Scientist: The surface our nanobody covers is a patch of beta strands with helices alongside, on excinuclease ABC subunit C from Microbacterium, or possibly one domain of it.

The target sequence is: MPFTYILRCADGTFYAGSTRDLGRRIEQHEAGMGSAYTRRRLPVELAWSGEFERIDDAFAWEKRIQGWSHAKREAFILGGIDAVRGWSVRTRHSP

The starting nanobody is: QVQLQESGGGLVQAGGSLRLSCAASGNIFRLYPMGWYRQAPGKEREFVAAIYSSGSTKYADSVKGRFTISRDNAKNTVYLQMNSLKPEDTAVYYCASGGRFYWGQGTQVTVSS

Computed backbone of the complex, before any changes:
């Protein structure tokens, strides 16, 4: 089953990815073999994952999460989709 | 799959304390943030507290300074120490995993005035 996942990095930032094998992918990241971003920010820990029927759907969610601010990602990790529904108070325009 | 077993609820007077426990089976304890949610009758479930596998914590504003979340990795158990309890804290408290939002059966906390 495909997954979207979020890792919390040592510097407090979040990394989003997608994979068909979550356990193996997390091990790769922990070993410094996952990505350049996470390799420079070890240790990492799993913060969230979501399971999908299709990898294309998991990838679409990865891209959606990658567009979020740090604060929105953390709200999602802690409270799920309901916590980010109505996250409209963020300005989309420079006033 | 994963089982979460809450315990430690009960009846307590306002100003009192309770300690909730949540024992987790399977490997989710070590992989995901663990947390507590609560639901009062007729209200939506709300976030109370969470703890990451690293030990970092987050709290709802309504419980900051009164509640403390902790974990014991050797026992695969997460705790919620609840101090200075108020009648507004009356609810069923659920242990949850952030990964897939599994909930246990819940434990009732009733705070009388």
């Amino acid at each position: 089953m495909p997954f979207t996942y979020i890792l919390r990095c040592a510097d407090g930032t979040f990394y989003a990815g997608s994979t068909r094998d979550l356990g193996r992918r997390i091990e790769q990241h922990e070993a410094g073999m996952g990505s350049a971003y996470t390799r420079r920010r070890l240790p990492v820990e799993l913060a969230w994952s979501g399971e999908f029927e299709r990898i294309d759907d998991a990838f679409a969610w990865e891209k959606r999460i990658q567009g979020w601010s740090h604060a929105k990602r953390e709200a999602f990790i802690l409270g799920g989709i309901d916590a980010v529904r109505g996250w409209s108070v963020r300005t989309r325009h420079s006033p | 799959q994963v089982q979460l077993q809450e315990s430690g609820g009960g009846l307590v007077q306002a100003g009192g304390s309770l300690r909730l426990s949540c024992a987790a089976s399977g490997n989710i304890f070590r992989l995901y943030p663990m947390g507590w949610y609560r639901q009062a009758p007729g209200k939506e479930r709300e976030f109370v507290a969470a703890i990451y596998s690293s030990g970092s914590t987050k709290y709802a504003d309504s419980v900051k300074g009164r509640f403390t979340i902790s974990r014991d990795n050797a026992k695969n158990t997460v705790y919620l120490q609840m101090n200075s309890l108020k009648p507004e804290d009356t609810a069923v408290y659920y242990c949850a995993s952030g990964g897939r939002f599994y909930w246990g059966q819940g434990t009732q906390v009733t705070v009388s005035s």

Numbering runs sequentially along each chain, without an antibody scheme. How do the two meet?

Colleague: Every structure and change in binding here is predicted, and none is measured. In the binder's CDR1, Tyr32 rests against target Leu46 and Trp48 and hydrogen-bonds to Ser49, while Pro33 sits on target Ala47. CDR2 meets the target's charged Arg8, Glu45 and Glu74. Framework Tyr37 bonds to the backbone of target Leu78, and CDR3's Phe101 covers target Trp48, Gly79 and Gly80.

Scientist: Each round is compared with the baseline, the best design so far. What do the binder swaps Leu31Asp and Tyr52His do?

Colleague: They are predicted to impair binding, so the baseline stays. In CDR1, Leu31 only grazes target Leu46, while CDR2's Tyr52 lies against target Arg8 and Glu45. The variant cannot be placed reliably, and neither swap can be blamed alone.

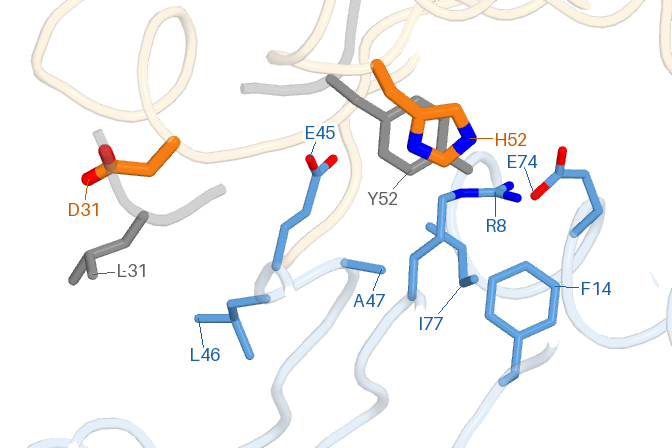
Tyr52His and Leu31Asp, with old side chains gray, new ones orange and target residues blue, including Arg8, Glu45 and Leu46. Only one of the repeated predictions is pictured each time, with dashes for its possible hydrogen bonds; some don't hold up in repeat predictions, and the text doesn't count them.

Scientist: What about Tyr32Asp with Gly99Asp?

Colleague: That pair ranks lower and is dropped. It removes the ring lying on target Leu46 and Trp48, and adds charge where CDR3's Gly99 brushes target Trp48 and Ser49. Carboxylates may be costly to bury there, but no dependable structure confirms it.

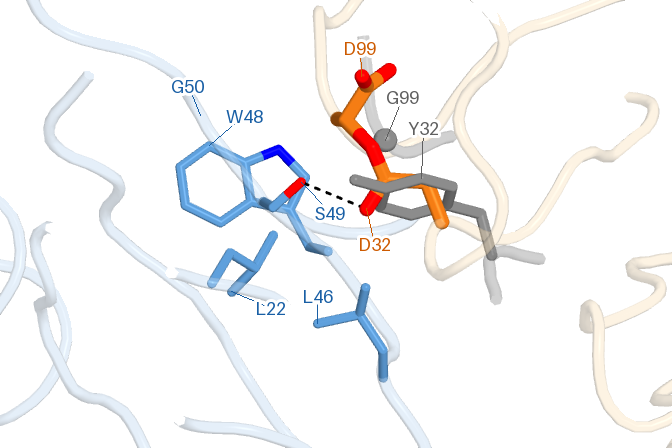
Tyr32Asp and Gly99Asp beside target Leu46, Trp48 and Ser49.

Scientist: And Tyr32Ser alone?

Colleague: Predicted binding is stronger, and this becomes the baseline. Serine gives up the tyrosine's contacts and hydrogen-bonds to target Glu45. Binder Arg30 also gains a salt bridge to target Glu30, and binder Pro33 reaches target Ile77. Perhaps a small, neutral side chain lets CDR1 settle better.

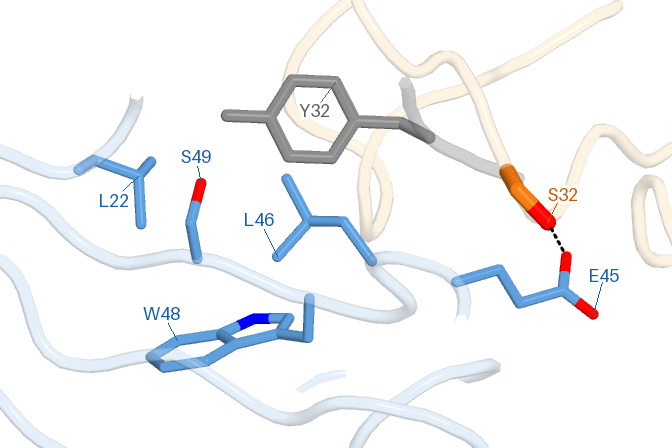
Tyr32Ser with target Glu45, Leu46, Trp48 and Ser49.

Scientist: How does a round of Tyr52Glu, Ser53Asn and Ser56Tyr in CDR2 fare?

Colleague: It is expected to hurt and is not kept. Glu52 forms a salt bridge with target Arg8, but Asn53 loses the serine's bonds to target Glu45, and Tyr56 leans on Arg8 instead of hydrogen-bonding to it. The binder shifts, losing its bridge to target Glu30 and Pro33's packing. Those losses may outweigh the new contacts.

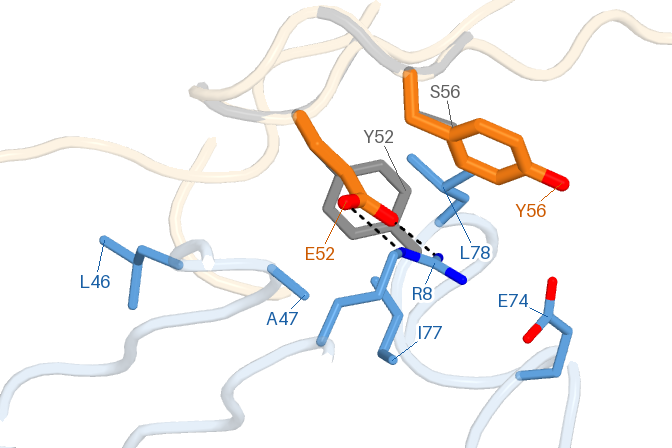
Tyr52Glu and Ser56Tyr near target Arg8, Ala47 and Leu78, with the old binder overlaid on the new pose.

Scientist: What happens with Pro33Leu?

Colleague: Predicted binding is about the same, so proline stays. Leucine still rests on target Ala47, losing Ile77 but pairing its backbone with target Leu46. CDR3 gains backbone bonds too, while the bridge to target Glu30 and some CDR2 hydrogen bonds disappear. The changes seem to cancel.

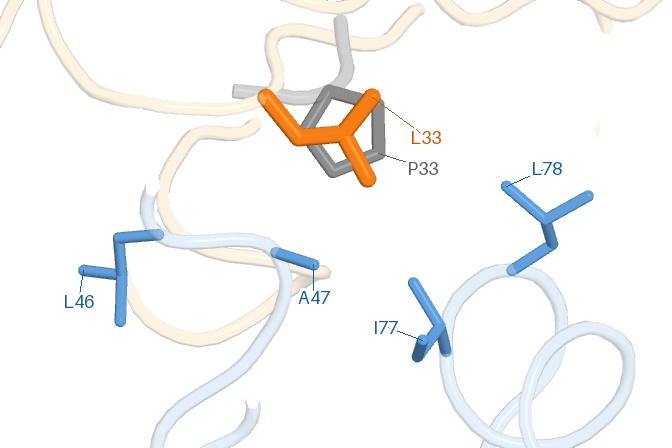
Pro33Leu among target Leu46, Ala47, Ile77 and Leu78.

Scientist: And Ala50Asp with Ser56Asp?

Colleague: By the model, that variant is far less likely to bind, and it is discarded. In the baseline's CDR2, Ala50 skims target Leu78 and Ser56 hydrogen-bonds to target Arg8. The new arrangement is uncertain. An acid might suit Arg8, but one beside greasy Leu78 could be costly.

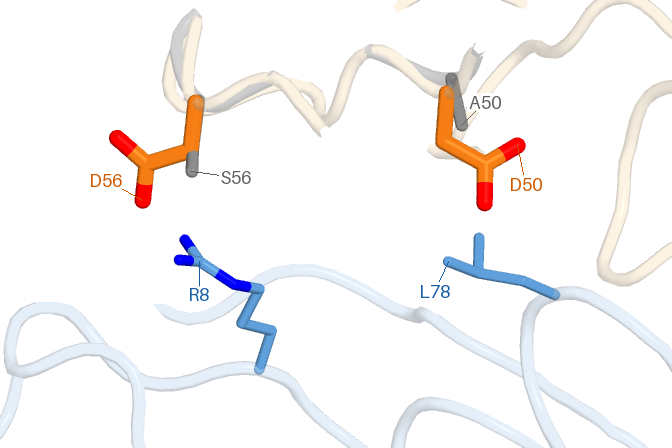
Ser56Asp and Ala50Asp overlaid on the earlier pose, beside target Arg8 and Leu78.

Scientist: What does Arg30Tyr do in CDR1?

Colleague: It is predicted to impair binding severely, so arginine stays. Arg30 lies along target Ile26 and Leu46 and pairs with target Glu30. Tyrosine lacks that charge, and its rigid ring may fit poorly where a flexible chain lies, though the variant has no trustworthy placement.

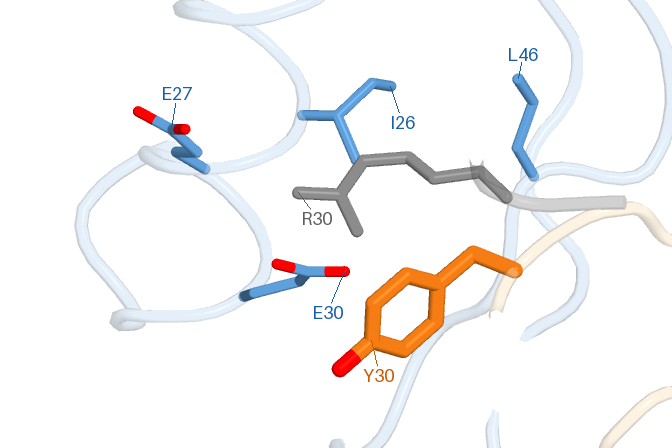
Arg30Tyr overlaid on the earlier pose, near target Ile26, Glu30 and Leu46.

Scientist: How about Ser32Met with Tyr52Lys?

Colleague: That ranks far lower, leaving the baseline unchanged. It removes Ser32's bond to target Glu45 and the Tyr52 ring, which in this baseline also hydrogen-bonds to target Glu74. No convincing complex emerges, and either loss could matter.

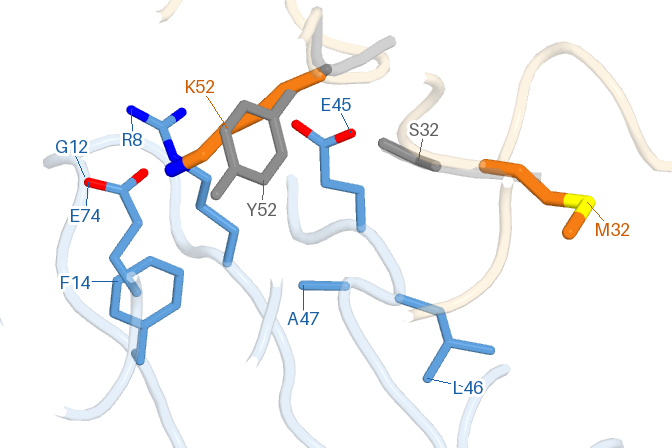
Tyr52Lys and Ser32Met overlaid on the earlier pose, with target Arg8, Glu45 and Glu74.

Scientist: What comes of Gly99Pro and Phe101Arg in CDR3?

Colleague: They are predicted to improve binding greatly, and both join the baseline. Where glycine hardly reaches the target, Pro99 presses on target Leu46 and Trp48 and makes a backbone bond with Ser49. Arg101 leaves the phenylalanine's place on target Trp48 and hydrogen-bonds to the backbone of target Ile77 and Leu78. Binder Arg100 gains a salt bridge to target Glu51. Proline may stiffen the loop while arginine satisfies carbonyls at a helix end, but their contributions cannot be separated.

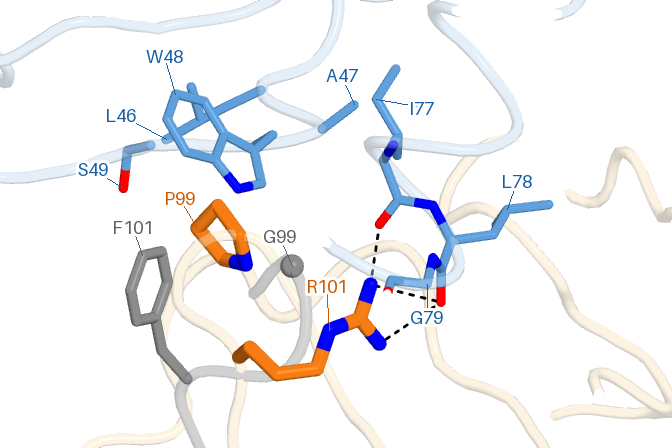
Phe101Arg and Gly99Pro with target Leu46, Trp48, Ser49, Ile77 and Leu78.

Scientist: And Arg30Ser, Ser32Arg and Ser54Phe together?

Colleague: Predicted binding is much weaker, so none is kept. They remove the side chain bridging to target Glu30, along with hydroxyls in CDR1 and CDR2 that bond to target Glu45. Without a reliable structure, the cause stays open.

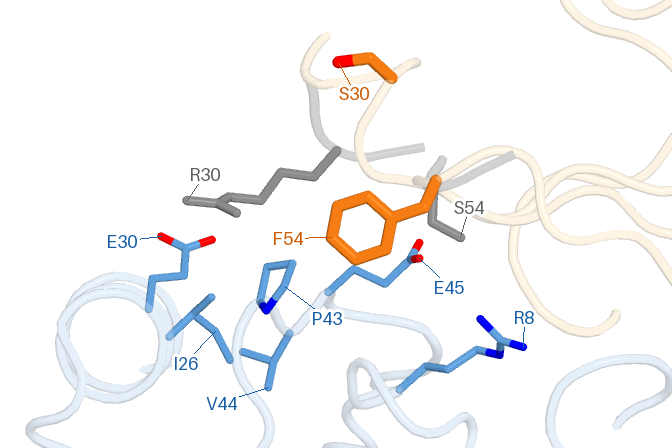
Ser54Phe and Arg30Ser overlaid on the earlier pose, near target Arg8, Glu30 and Glu45.

Scientist: What about Ser53Gly with Ser54Asp?

Colleague: The pair ranks about level, and the baseline holds. Both serines lose their side-chain bonds to target Glu45, though Gly53 keeps the backbone bond. Asp54 forms a salt bridge with target Arg8 but sits near Glu45, so repulsion may offset the attraction.

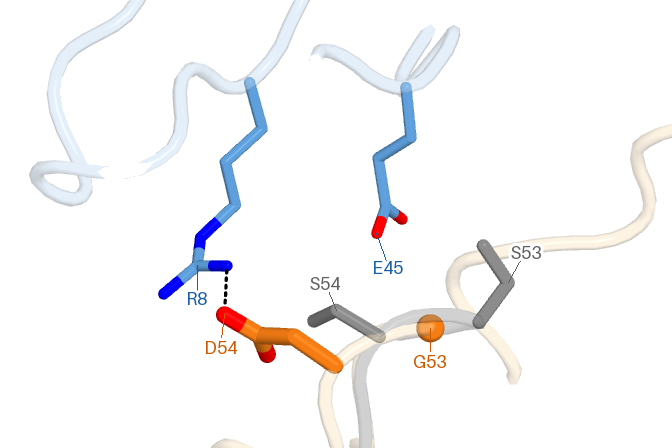
Ser54Asp and Ser53Gly beside target Arg8 and Glu45.

Scientist: How does Ser56Thr fare?

Colleague: It is expected to hurt, so serine stays. Threonine keeps the hydrogen bond to target Arg8 and adds packing against it. The contacts do not explain this result.

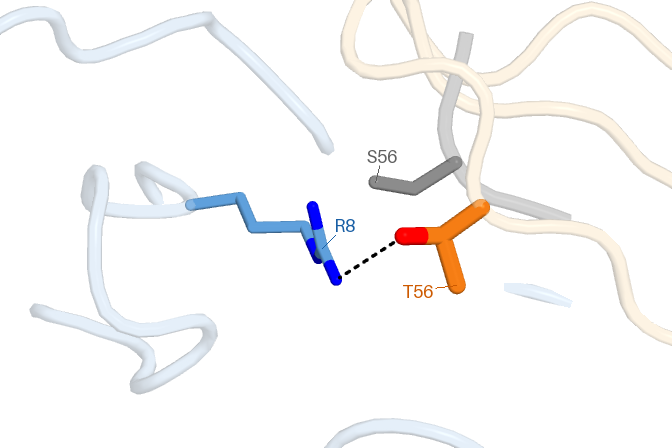
Ser56Thr next to target Arg8.

Scientist: What does a round of Arg30Met, Pro33Leu and Ser53Gly give?

Colleague: It ranks far higher and becomes the baseline. Met30 gives up the arginine's contacts with target Ile26 and Glu30 to lie on Leu46. Leu33 keeps only target Ala47 of the proline's partners, and Gly53 retains the backbone bond to target Glu45. The binder shifts, bringing its Phe29 onto target Gly23 and Ile26, although its Pro99 loses target Leu46 and Ser49. A better hydrophobic fit for CDR1 may be the reason. Pro33Leu and Ser53Gly each appear in level rounds on this or an earlier baseline, but that does not isolate methionine's part.

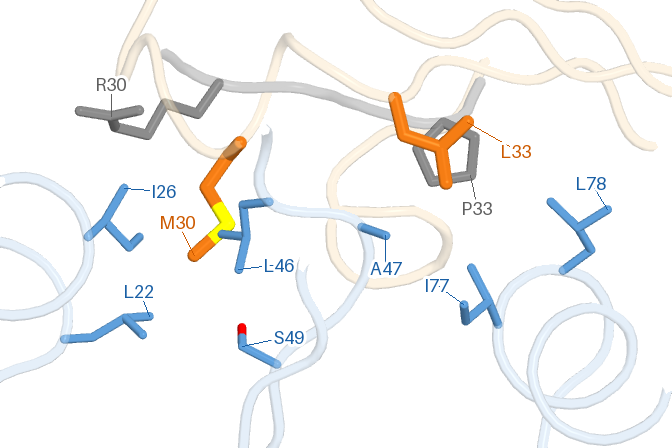
Pro33Leu and Arg30Met with target Ile26, Leu46 and Ala47.

Scientist: And Tyr52Trp?

Colleague: Predicted binding is far weaker, and tyrosine stays. Tryptophan still covers target Arg8 and Glu45 and adds Phe14 and Ala47, but loses the hydrogen bond to target Glu74. Extra surface apparently cannot replace the tyrosine's hydroxyl and fit.

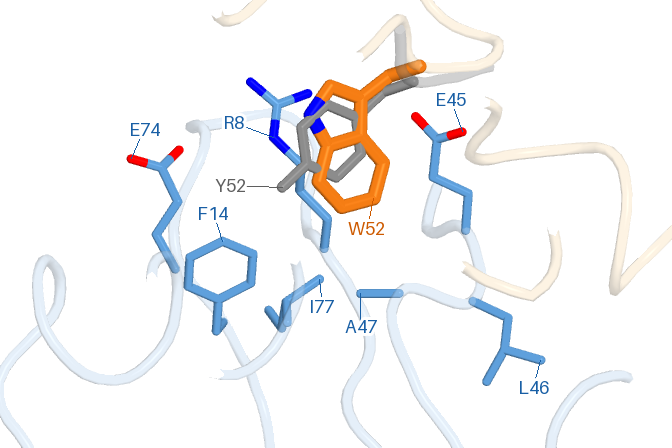
Tyr52Trp among target Arg8, Phe14, Glu45, Ala47 and Glu74.

Scientist: What about Tyr52Phe with Gly53Arg?

Colleague: The model makes this variant less likely to bind, so it is set aside. Phenylalanine preserves the ring packing but cannot hydrogen-bond to target Glu74, and Arg53 makes only the backbone bond to target Glu45 that glycine already provides. That fits a role for the hydroxyl, though arginine may share the blame.

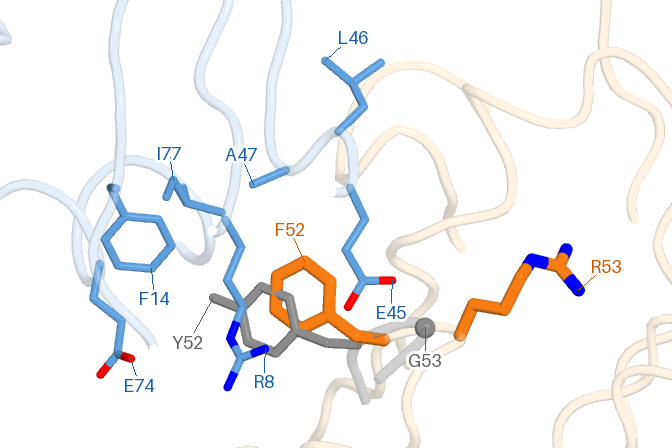
Tyr52Phe and Gly53Arg near target Arg8, Glu45, Ala47 and Glu74.

Scientist: How do Phe29Arg, Gly53Arg and Lys58Thr fare?

Colleague: They are expected to hurt badly, and the baseline stands. Arg29 keeps target Ile26, trades Gly23 for Leu46 and bridges to target Glu30, while Arg53 again bonds only through its backbone. In CDR2, Thr58 loses the lysine's salt bridge to target Glu74 and scarcely reaches Leu78. Binder Tyr52 also lets go of Glu74, so losing that acid may outweigh the new bridge.

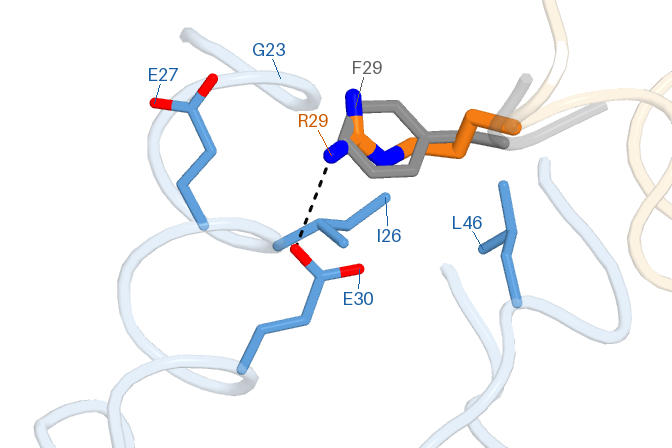
Phe29Arg with target Gly23, Ile26, Glu30 and Leu46.

Scientist: And Gly53Lys with Pro99Asn?

Colleague: They are predicted to impair binding sharply, and neither is kept. Lys53 adds nothing to glycine's backbone bond. Asn99 stays on target Trp48 and bonds to the backbone of Ser49, but loses the proline's contact with target Ile77. Binder Met30 leaves target Leu46, and binder Tyr52 loses its bond to target Glu74. Either swap might be unsettling the wider interface.

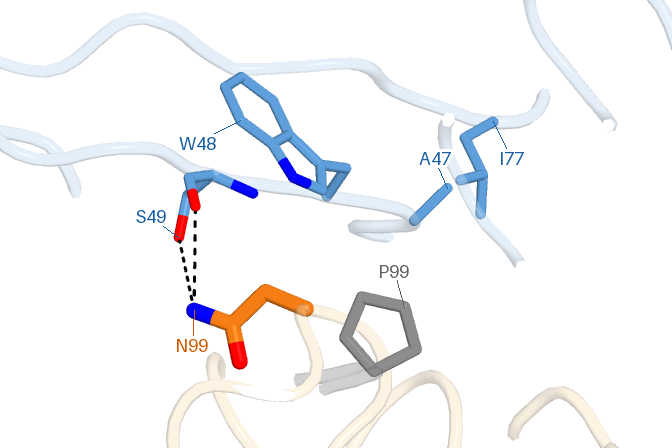
Pro99Asn beside target Ala47, Trp48, Ser49 and Ile77.

Scientist: Which design comes out best overall?

Colleague: The one carrying Arg30Met, Tyr32Ser, Pro33Leu, Ser53Gly, Gly99Pro and Phe101Arg. Its predicted binding is far stronger than the starting design's, and its interface is modelled with confidence.

Its sequence is: QVQLQESGGGLVQAGGSLRLSCAASGNIFMLSLMGWYRQAPGKEREFVAAIYGSGSTKYADSVKGRFTISRDNAKNTVYLQMNSLKPEDTAVYYCASGPRRYWGQGTQVTVSS

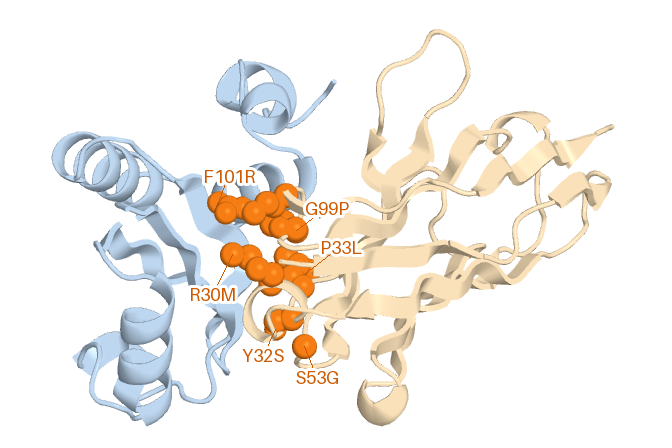
The whole final complex, with the target pale blue, the binder pale orange and side chains that differ from the start as orange spheres.

Scientist: So what does this target want from a binder?

Colleague: The predictions favor hydrophobic side chains over target Ile26, Leu46, Ala47, Trp48 and Ile77, supplied by binder Phe29, Met30, Leu33 and Pro99, with framework Tyr37 and Phe47 on target Leu78. Around target Glu45 and Arg8, they favor small, neutral residues that hydrogen-bond through hydroxyl or backbone, as binder Ser32, Gly53, Ser54 and Ser56 do. Target Glu74 is best served by binder Tyr52 and Lys58. In CDR3, Arg100 and Arg101 end up bonding to the target backbone at Phe76 and Ser49.

They disfavor tryptophan at binder position 52, tyrosine at 30 and even threonine at 56. Other replacements for Tyr52, long basic side chains at 53 and most added acids also rank lower, though only ever in combinations. An extra salt bridge or more packing is not enough by itself: the favored design covers the hydrophobic patch while keeping its bonds to target Arg8, Glu45 and Glu74.